The surface this nanobody covers on an Actinomycetes alkylhydroperoxidase is made of helices, where hydrophobic side chains lie among arginines and glutamines, and a loop near the end of the chain. The nanobody's CDR3 lies across the helices, CDR2 runs along the loop, and CDR1 meets one of the arginines.

Target sequence: MSRLNIAEAAPASYQALIRSQRAVHDSPLDNALCELVKIRVSQLNGCLFCIDMHTTQARRDGESEQRLHHLAAWHESPLYDERERAALAYAEAVTRCENVGDAQWADLRARFPAEEELGHLVLQVALINALNRLAVPLRTEPLLGSPMA

Starting nanobody: AVQLQASGGGFVQPGGSLRLSCAASGFTFSSYIMGWFRQAPGKEREFVSAIVDSEGTTYYADSVKGRFTISRDNSKNTVYLQMNSLRAEDTATYYCAADKDFMFILIYPELVEYWGQGTQVTVSS

Predicted starting complex, target first:
């Protein structure tokens, strides 16, 4: 029940966006971390399509059900390390259009001292927001996979 | 070198059945999502089905739900597509595909990591 097939309507621009997401996926930035960021941002933006896809991917990658269940309230959970917490805090601030202050930025940089990783994290947060903002207003339906037998 | 070798295609009458196989080598099969796509003459390649290794979760295009069944055997590095109740519209070259990430198999097939050669399925009376 999608309002528009964006891949057919604007293929070159859409493909460029997706190639950027592939580049983040292939980067040194840990993909398990990226899945947490993508899920949390998708929760904040109300993107069911993206929540469904990325929680399924995270489970395939070995993510625990408990960490997935806690993610909506990650600040209160002891299950995330300091790099994960810094990334999630950054992702929330950006998604909510809040100021990312100098102290918060300094903490993030300390947790991601490799500039390539930090750059890809910044891009990942921007990209998942863009993808949510396509899927939600276009009413992209979740795929809802079926278990075997 | 990575290879995906699809086989099992052929001629069949409407209502008939075929079973496609895709044998994989050159990568850790159990860590990949496997999929089937098809391309009819003059049409773009389209998604048919995918199977996730970890829980055996499967996805199907609406046009094949209830008629096709995807399965995999990690001990043989092979993915299968059982095609029942075949229709003329199912006539196409069928390709297997592999990627570690749902996004590229299910959503963005043009960026899929590995493609097989394809096997022809022809449904005709």
């Amino acid at each position: 029940m999608s309002r528009l097939n964006i891949a057919e309507a604007a293929p070159a621009s859409y493909q460029a966006l997706i190639r950027s997401q592939r580049a983040v996926h292939d980067s040194p930035l840990d993909n398990a971390l990226c899945e947490l960021v993508k899920i949390r941002v998708s929760q904040l933006n109300g993107c069911l399509f993206c929540i469904d896809m990325h929680t399924t991917q995270a489970r395939r990658d070995g993510e625990s059900e408990q960490r997935l269940h806690h993610l909506a309230a990650w600040h209160e959970s002891p299950l995330y390390d300091e790099r994960e917490r810094a990334a999630l805090a950054y992702a929330e601030a950006v998604t909510r259009c809040e100021n990312v202050g100098d102290a918060q930025w300094a903490d993030l940089r300390a947790r991601f001292p490799a500039e390539e990783e930090l750059g890809h994290l910044v891009l990942q947060v921007a990209l998942i927001n863009a993808l949510n903002r396509l899927a939600v207003p276009l009413r992209t339906e979740p795929l809802l996979g079926s278990p075997m037998a | 070198a990575v290879q995906l070798q699809a086989s099992g295609g052929g001629f069949v009458q409407p209502g008939g059945s075929l079973r496609l196989s895709c044998a994989a080598s050159g990568f850790t099969f159990s860590s990949y999502i496997m999929g089937w796509f098809r391309q009819a003459p003059g049409k773009e390649r389209e998604f048919v089905s995918a199977i996730v290794d970890s829980e055996g979760t499967t996805y199907y295009a609406d046009s094949v739900k209830g008629r096709f069944t995807i399965s995999r055997d990690n001990s043989k590095n092979t993915v299968y597509l059982q095609m029942n109740s075949l229709r003329a519209e199912d006539t196409a070259t069928y390709y297997c595909a592999a990627d570690k990430d749902f996004m590229f198999i299910l959503i963005y097939p043009e960026l899929v990591e590995y493609w097989g050669q394809g096997t022809q399925v022809t449904v005709s009376s």

Residues are numbered sequentially along each chain, not by an antibody scheme. Each mutant is made from the best design so far and compared with it. All structures and outcomes are computational predictions, judged at the interface rather than measured.

Q: What does F104T do in CDR3?

A: It is predicted to impair binding, so the starting design stays. The phenylalanine rests against target R22 and H25. The threonine cannot be placed with confidence, which leaves the cause uncertain.

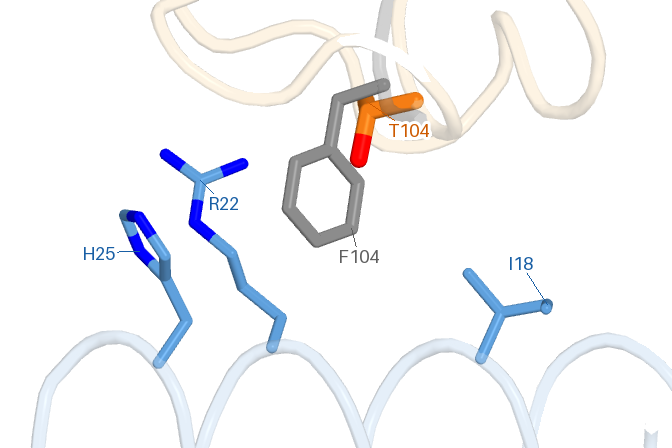
F104T, with the old side chain in gray, the new one in orange, and target I18, R22 and H25 in blue. The close-ups each come from a single predicted structure, whose polar contacts are dashed; a bond that most other predictions lack is treated as absent in the text.

Q: How about F102L, in the same loop?

A: This mutant is predicted to bind more tightly and becomes the best design so far. Leucine keeps the backbone hydrogen bond to target Q57, while its packing shifts from T56 and Q57 to M53 and T56. Binder T57 and Y59 now also reach target T56, and binder F47 meets target L143. A smaller hydrophobic side chain may let these neighbours settle closer.

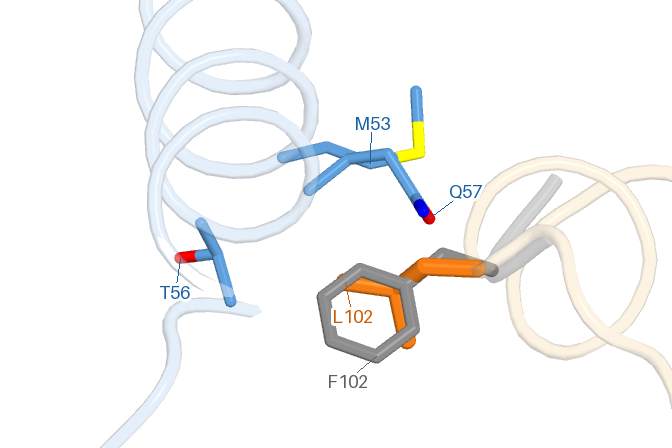
F102L beside target M53, T56 and Q57.

Q: What happens when Y108G+L111V shrinks two CDR3 side chains?

A: The pair ranks lower and is dropped. Glycine gives up the tyrosine's contacts with target Y14, I18 and L131. Valine keeps a backbone hydrogen bond to target R22 but no longer reaches I18 or R19. The cost cannot be assigned to either mutation alone.

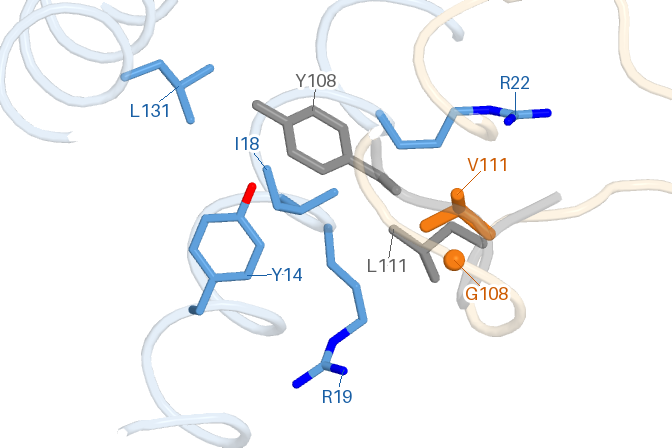
Y108G+L111V with target Y14, I18, R19, R22 and L131.

Q: How does Y59L fare in CDR2?

A: It is expected to reduce affinity, so tyrosine stays. Y59 hydrogen bonds to target T56 and lies across L143, L144 and G145, whereas leucine touches only L144. The backbone bond from binder G56 to target M148 also goes. The ring and its hydroxyl probably help bridge helix and loop.

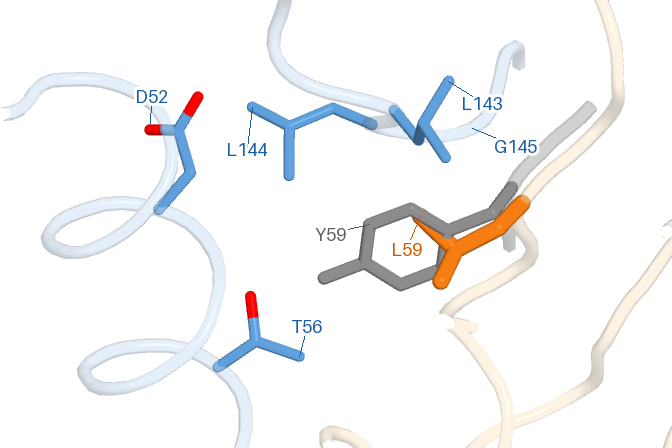
Y59L among target D52, T56, L143, L144 and G145.

Q: What if L102R puts a positive charge into CDR3?

A: The mutant is predicted to bind far more weakly and is discarded. Arginine keeps the leucine's contacts and adds a hydrogen bond to the backbone of target M53, but the contacts that binder F47, T57 and Y59 gained with leucine disappear. A long, charged side chain is probably hard to accommodate against M53.

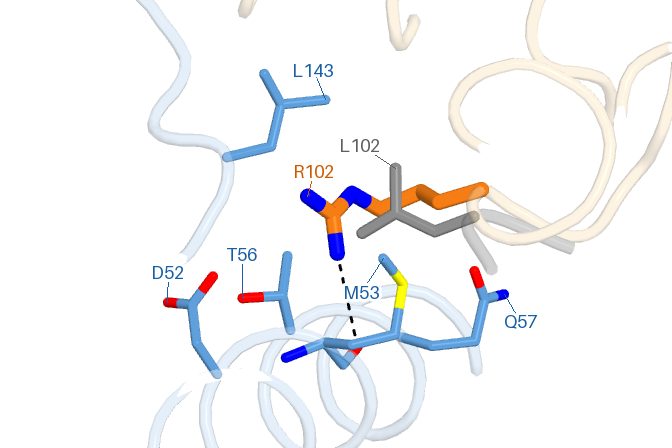
L102R near target D52, M53, T56 and Q57.

Q: What comes of changing CDR2 and CDR3 together with T58H+M103W?

A: This pair ranks far lower, and neither mutation is kept. Histidine preserves the backbone pairing with target S146 but loses the threonine's side-chain hydrogen bond to it. Tryptophan stays on target M53 and trades Q21 for I18 and L131. Added bulk could be the trouble at either position.

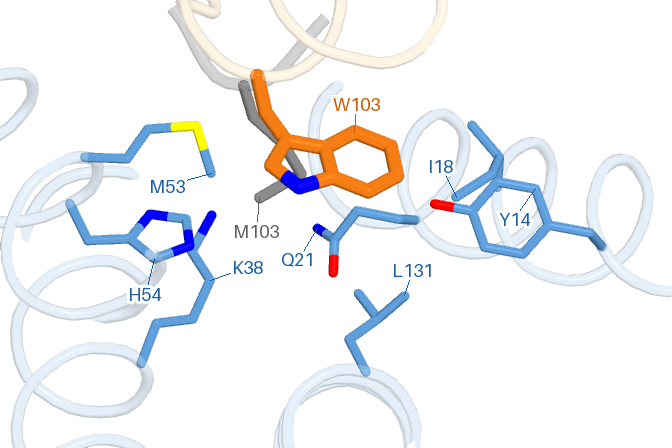
M103W surrounded by target I18, Q21, M53 and L131.

Q: Does reversing a CDR2 charge with E55R matter?

A: Predicted binding is about the same, and E55 stays. The glutamate has no stable partner. Arginine forms a salt bridge with target E65 but also lies against the positive R59 of the target, so attraction and repulsion may cancel.

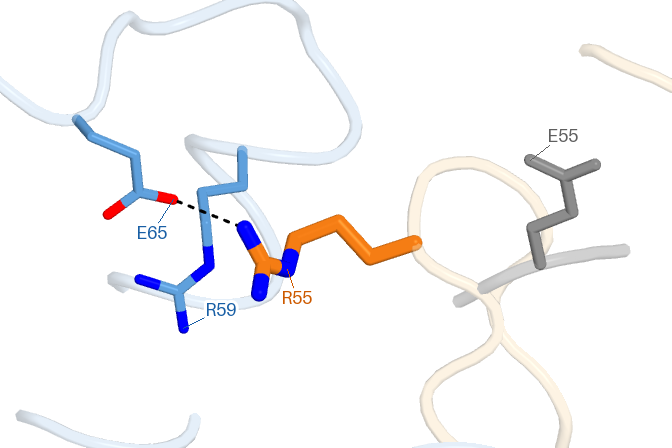
E55R with target R59 and E65, the old binder laid onto the new pose.

Q: And Y32F, which removes a hydroxyl from CDR1?

A: It ranks about level and is not adopted. Tyrosine only grazes target R60, while phenylalanine hydrogen bonds to it through the backbone. The hydroxyl seems to contribute little.

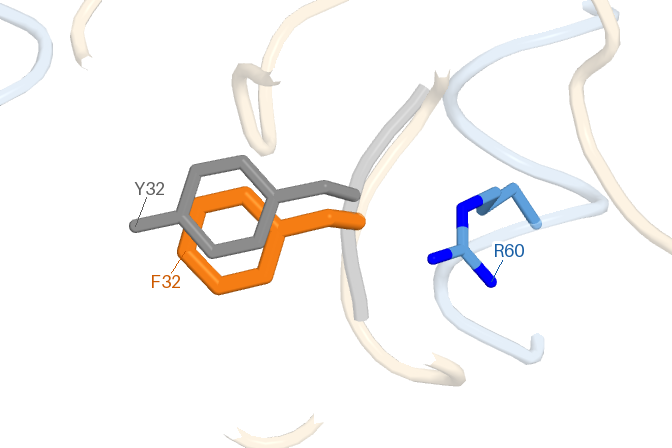
Y32F next to target R60.

Q: How does a large ring do in CDR3, as in L102W?

A: This is expected to be a weaker binder, so leucine remains. Tryptophan keeps the contacts with target M53 and T56 and adds packing against Q57, but binder T57 loses touch with target T56. The extra bulk may come at a neighbour's expense.

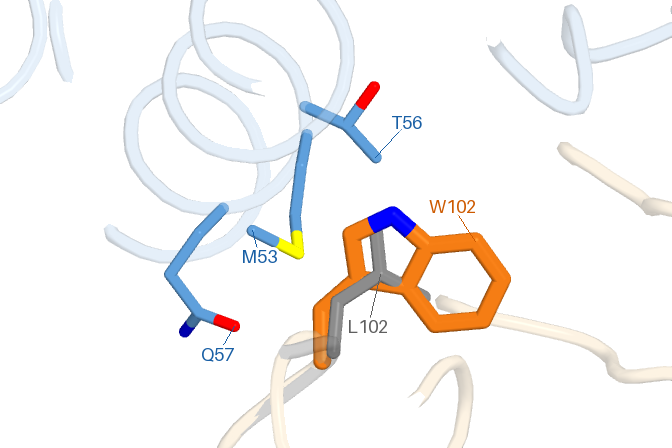
L102W against target M53, T56 and Q57.

Q: What about the conservative CDR3 swap M103L?

A: It is predicted to impair binding and is set aside. Both side chains contact target Q21 and M53. Binder F104 loses its contact with Q21, although binder E110 gains a hydrogen bond to target Q15. The contacts explain little, but flexible, unbranched methionine may fit this space better.

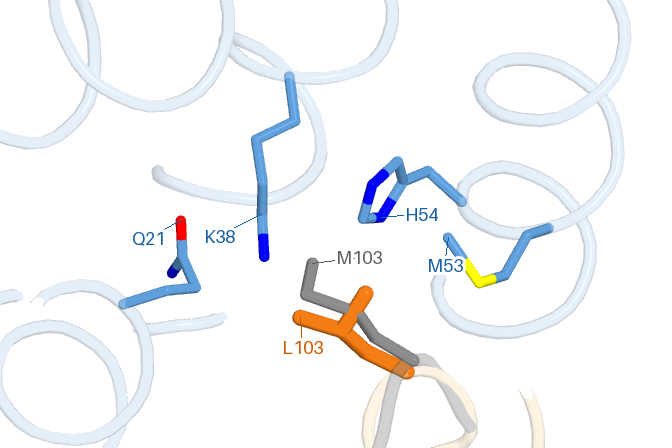
M103L with target Q21, K38, M53 and H54.

Q: Where does L102Y, in CDR3, land?

A: It ranks far lower, and leucine stays. Tyrosine has the same direct partners, target M53, T56 and Q57. As with arginine, however, binder F47 comes off target L143, and binder T57 and Y59 lose interactions with target T56. A side chain that is both large and polar at its tip seems especially ill suited here.

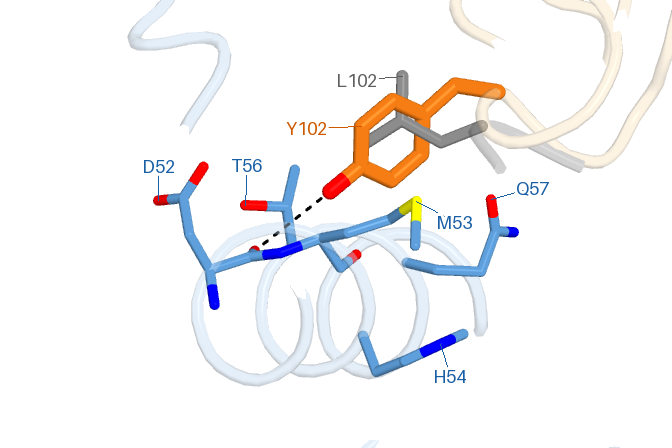
L102Y beside target D52, M53, H54, T56 and Q57.

Q: What does trimming a CDR3 side chain with L111A do?

A: Expected affinity is essentially unchanged, and L111 is retained. Alanine loses the packing against target I18 and R19 but keeps the backbone hydrogen bond to R22. That packing appears to be dispensable.

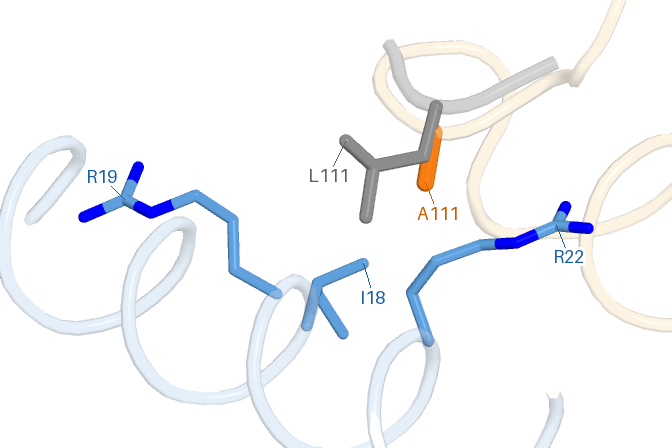
L111A facing target I18, R19 and R22.

Q: How does T57Q+M103L, spanning CDR2 and CDR3, compare?

A: It is predicted to bind more weakly and is not kept. Glutamine hydrogen bonds to target T56 but gives up packing against T56 and S146. Leucine holds target M53 and loses Q21. M103L ranks lower on its own, so it may account for this result too.

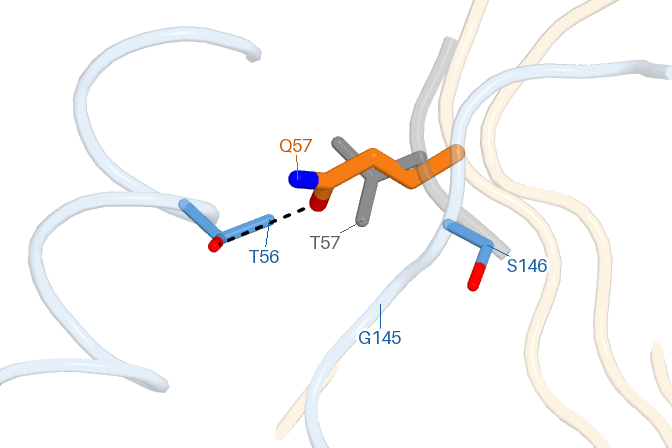
T57Q with target T56, G145 and S146.

Q: What about V52L+Y108V, in the same two loops?

A: The ranking hardly moves, so neither is carried forward. L52 still leans on target R60 but loses the backbone hydrogen bond to it. V108 keeps target I18 and lets go of Y14 and L131, while binder M103 picks up L131. The changes may each be minor, or they may offset one another.

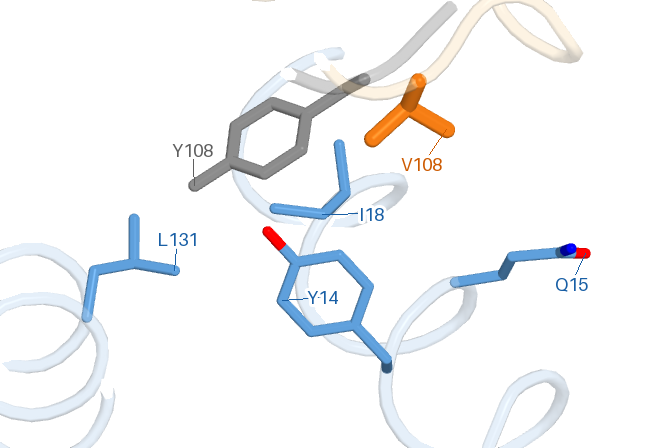
Y108V near target Y14, Q15, I18 and L131.

Q: What happens when F104Q swaps a CDR3 ring for an amide?

A: Predicted binding stays about level, and F104 remains. The ring contacts target I18, Q21, R22 and H25, whereas glutamine only brushes R22. A new hydrogen bond from binder Y59 to target D52 may compensate, but the contacts do not explain why glutamine is tolerated here and threonine ranks lower in the starting design.

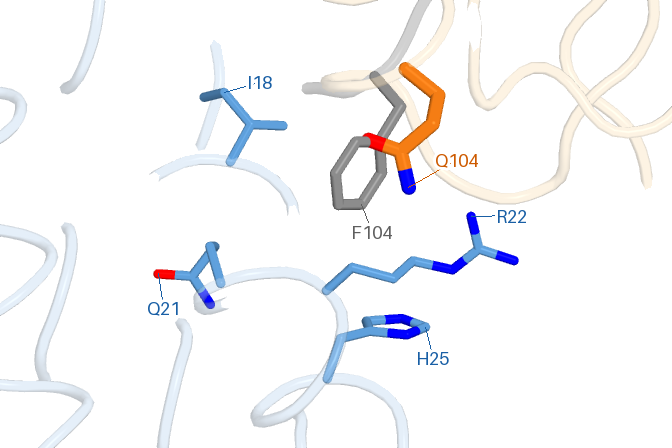
F104Q with target I18, Q21, R22 and H25.

Q: What if T58V+Y108F takes a hydroxyl from both CDR2 and CDR3?

A: The pair is expected to enhance affinity and becomes the best design so far. Valine loses the side-chain hydrogen bond to target S146 but keeps the backbone pairing and the contact with M148. Phenylalanine stays on target Y14 and I18 and leaves L131. Less polar side chains may suit these hydrophobic neighbours, though neither mutation can be credited alone.

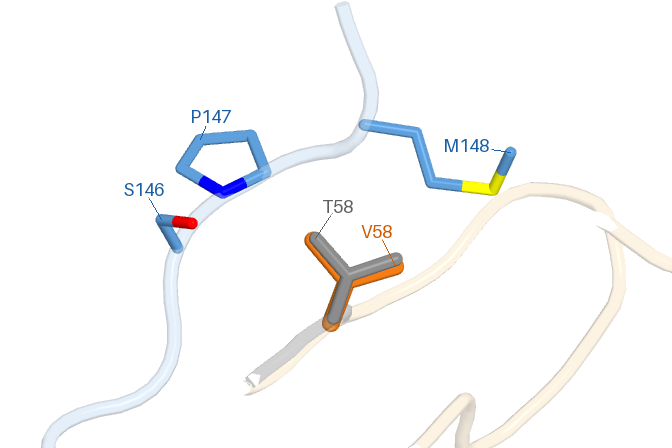
T58V alongside target S146, P147 and M148.

Q: How does F108G, which removes that CDR3 side chain entirely, turn out?

A: It is predicted to improve binding and is carried forward. Glycine loses target Y14 and only skims I18, and binder I107 comes off target M53, so the contacts do not explain the gain. Glycine might let the loop relax. If so, the benefit depends on context, since Y108G+L111V ranks lower in a design that still has T58.

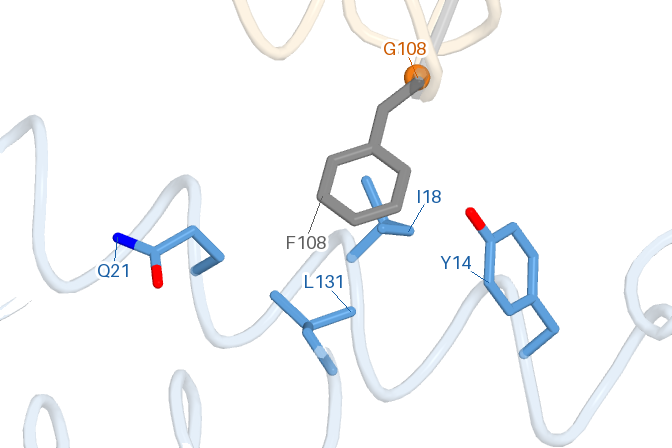
F108G with target Y14, I18, Q21 and L131.

Q: Does shortening an acidic CDR3 side chain with E110D change anything?

A: It ranks about the same, so E110 stays. Glutamate rests against target Q15 and aspartate scarcely reaches it, which suggests that this contact counts for little.

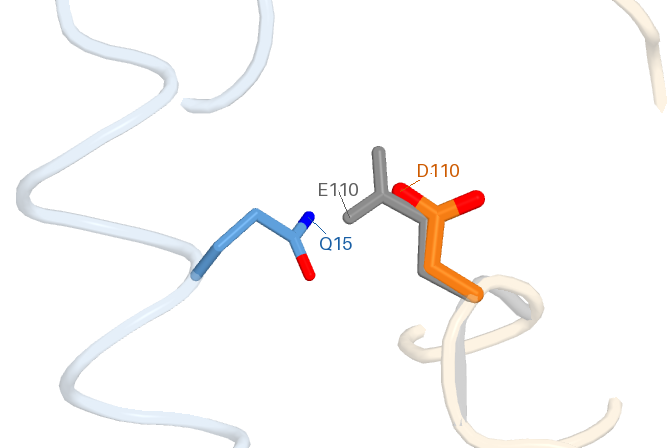
E110D next to target Q15.

The best design overall carries T58V+F102L+Y108G. It is predicted to bind far more tightly than the starting nanobody, and its interface is modelled with confidence.

Final nanobody: AVQLQASGGGFVQPGGSLRLSCAASGFTFSSYIMGWFRQAPGKEREFVSAIVDSEGTVYYADSVKGRFTISRDNSKNTVYLQMNSLRAEDTATYYCAADKDLMFILIGPELVEYWGQGTQVTVSS

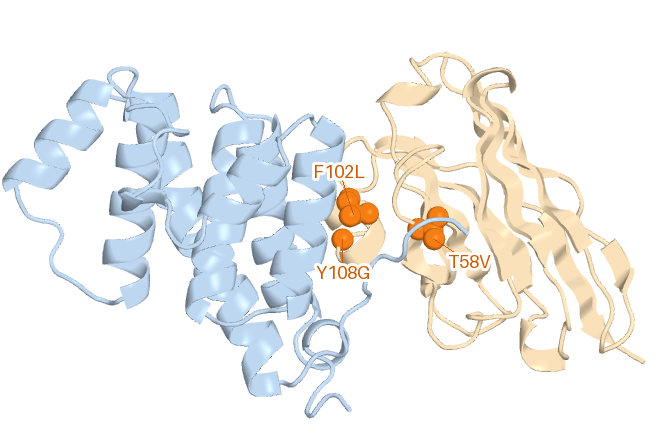
The final complex, with the target in pale blue, the binder in pale orange and the changes T58V, F102L and Y108G as orange spheres.

Against this target, the predictions favor moderately sized hydrophobic side chains in the middle of CDR3: leucine at binder position 102, against target M53 and T56, and methionine at 103, against target Q21 and M53. In CDR2 they favor tyrosine at 59, spanning target T56 and the loop from L143 to G145. Binder G56 and V58 pair with the backbone of that loop at M148 and S146, with the valine favored as part of a double mutation. Contacts from CDR1 to target R60 and the salt bridge from binder D99 to target R22 appear in both the starting and final designs, though their worth is untested.

Elsewhere the predictions are more permissive. Binder positions 32, 55, 110 and 111 accept the single mutations tried, 104 accepts glutamine although threonine ranks lower, and 108 does best as glycine in the final context. What they suggest avoiding is a ring or an arginine at 102, leucine at 59 or 103, and added bulk at 58 and 103 together.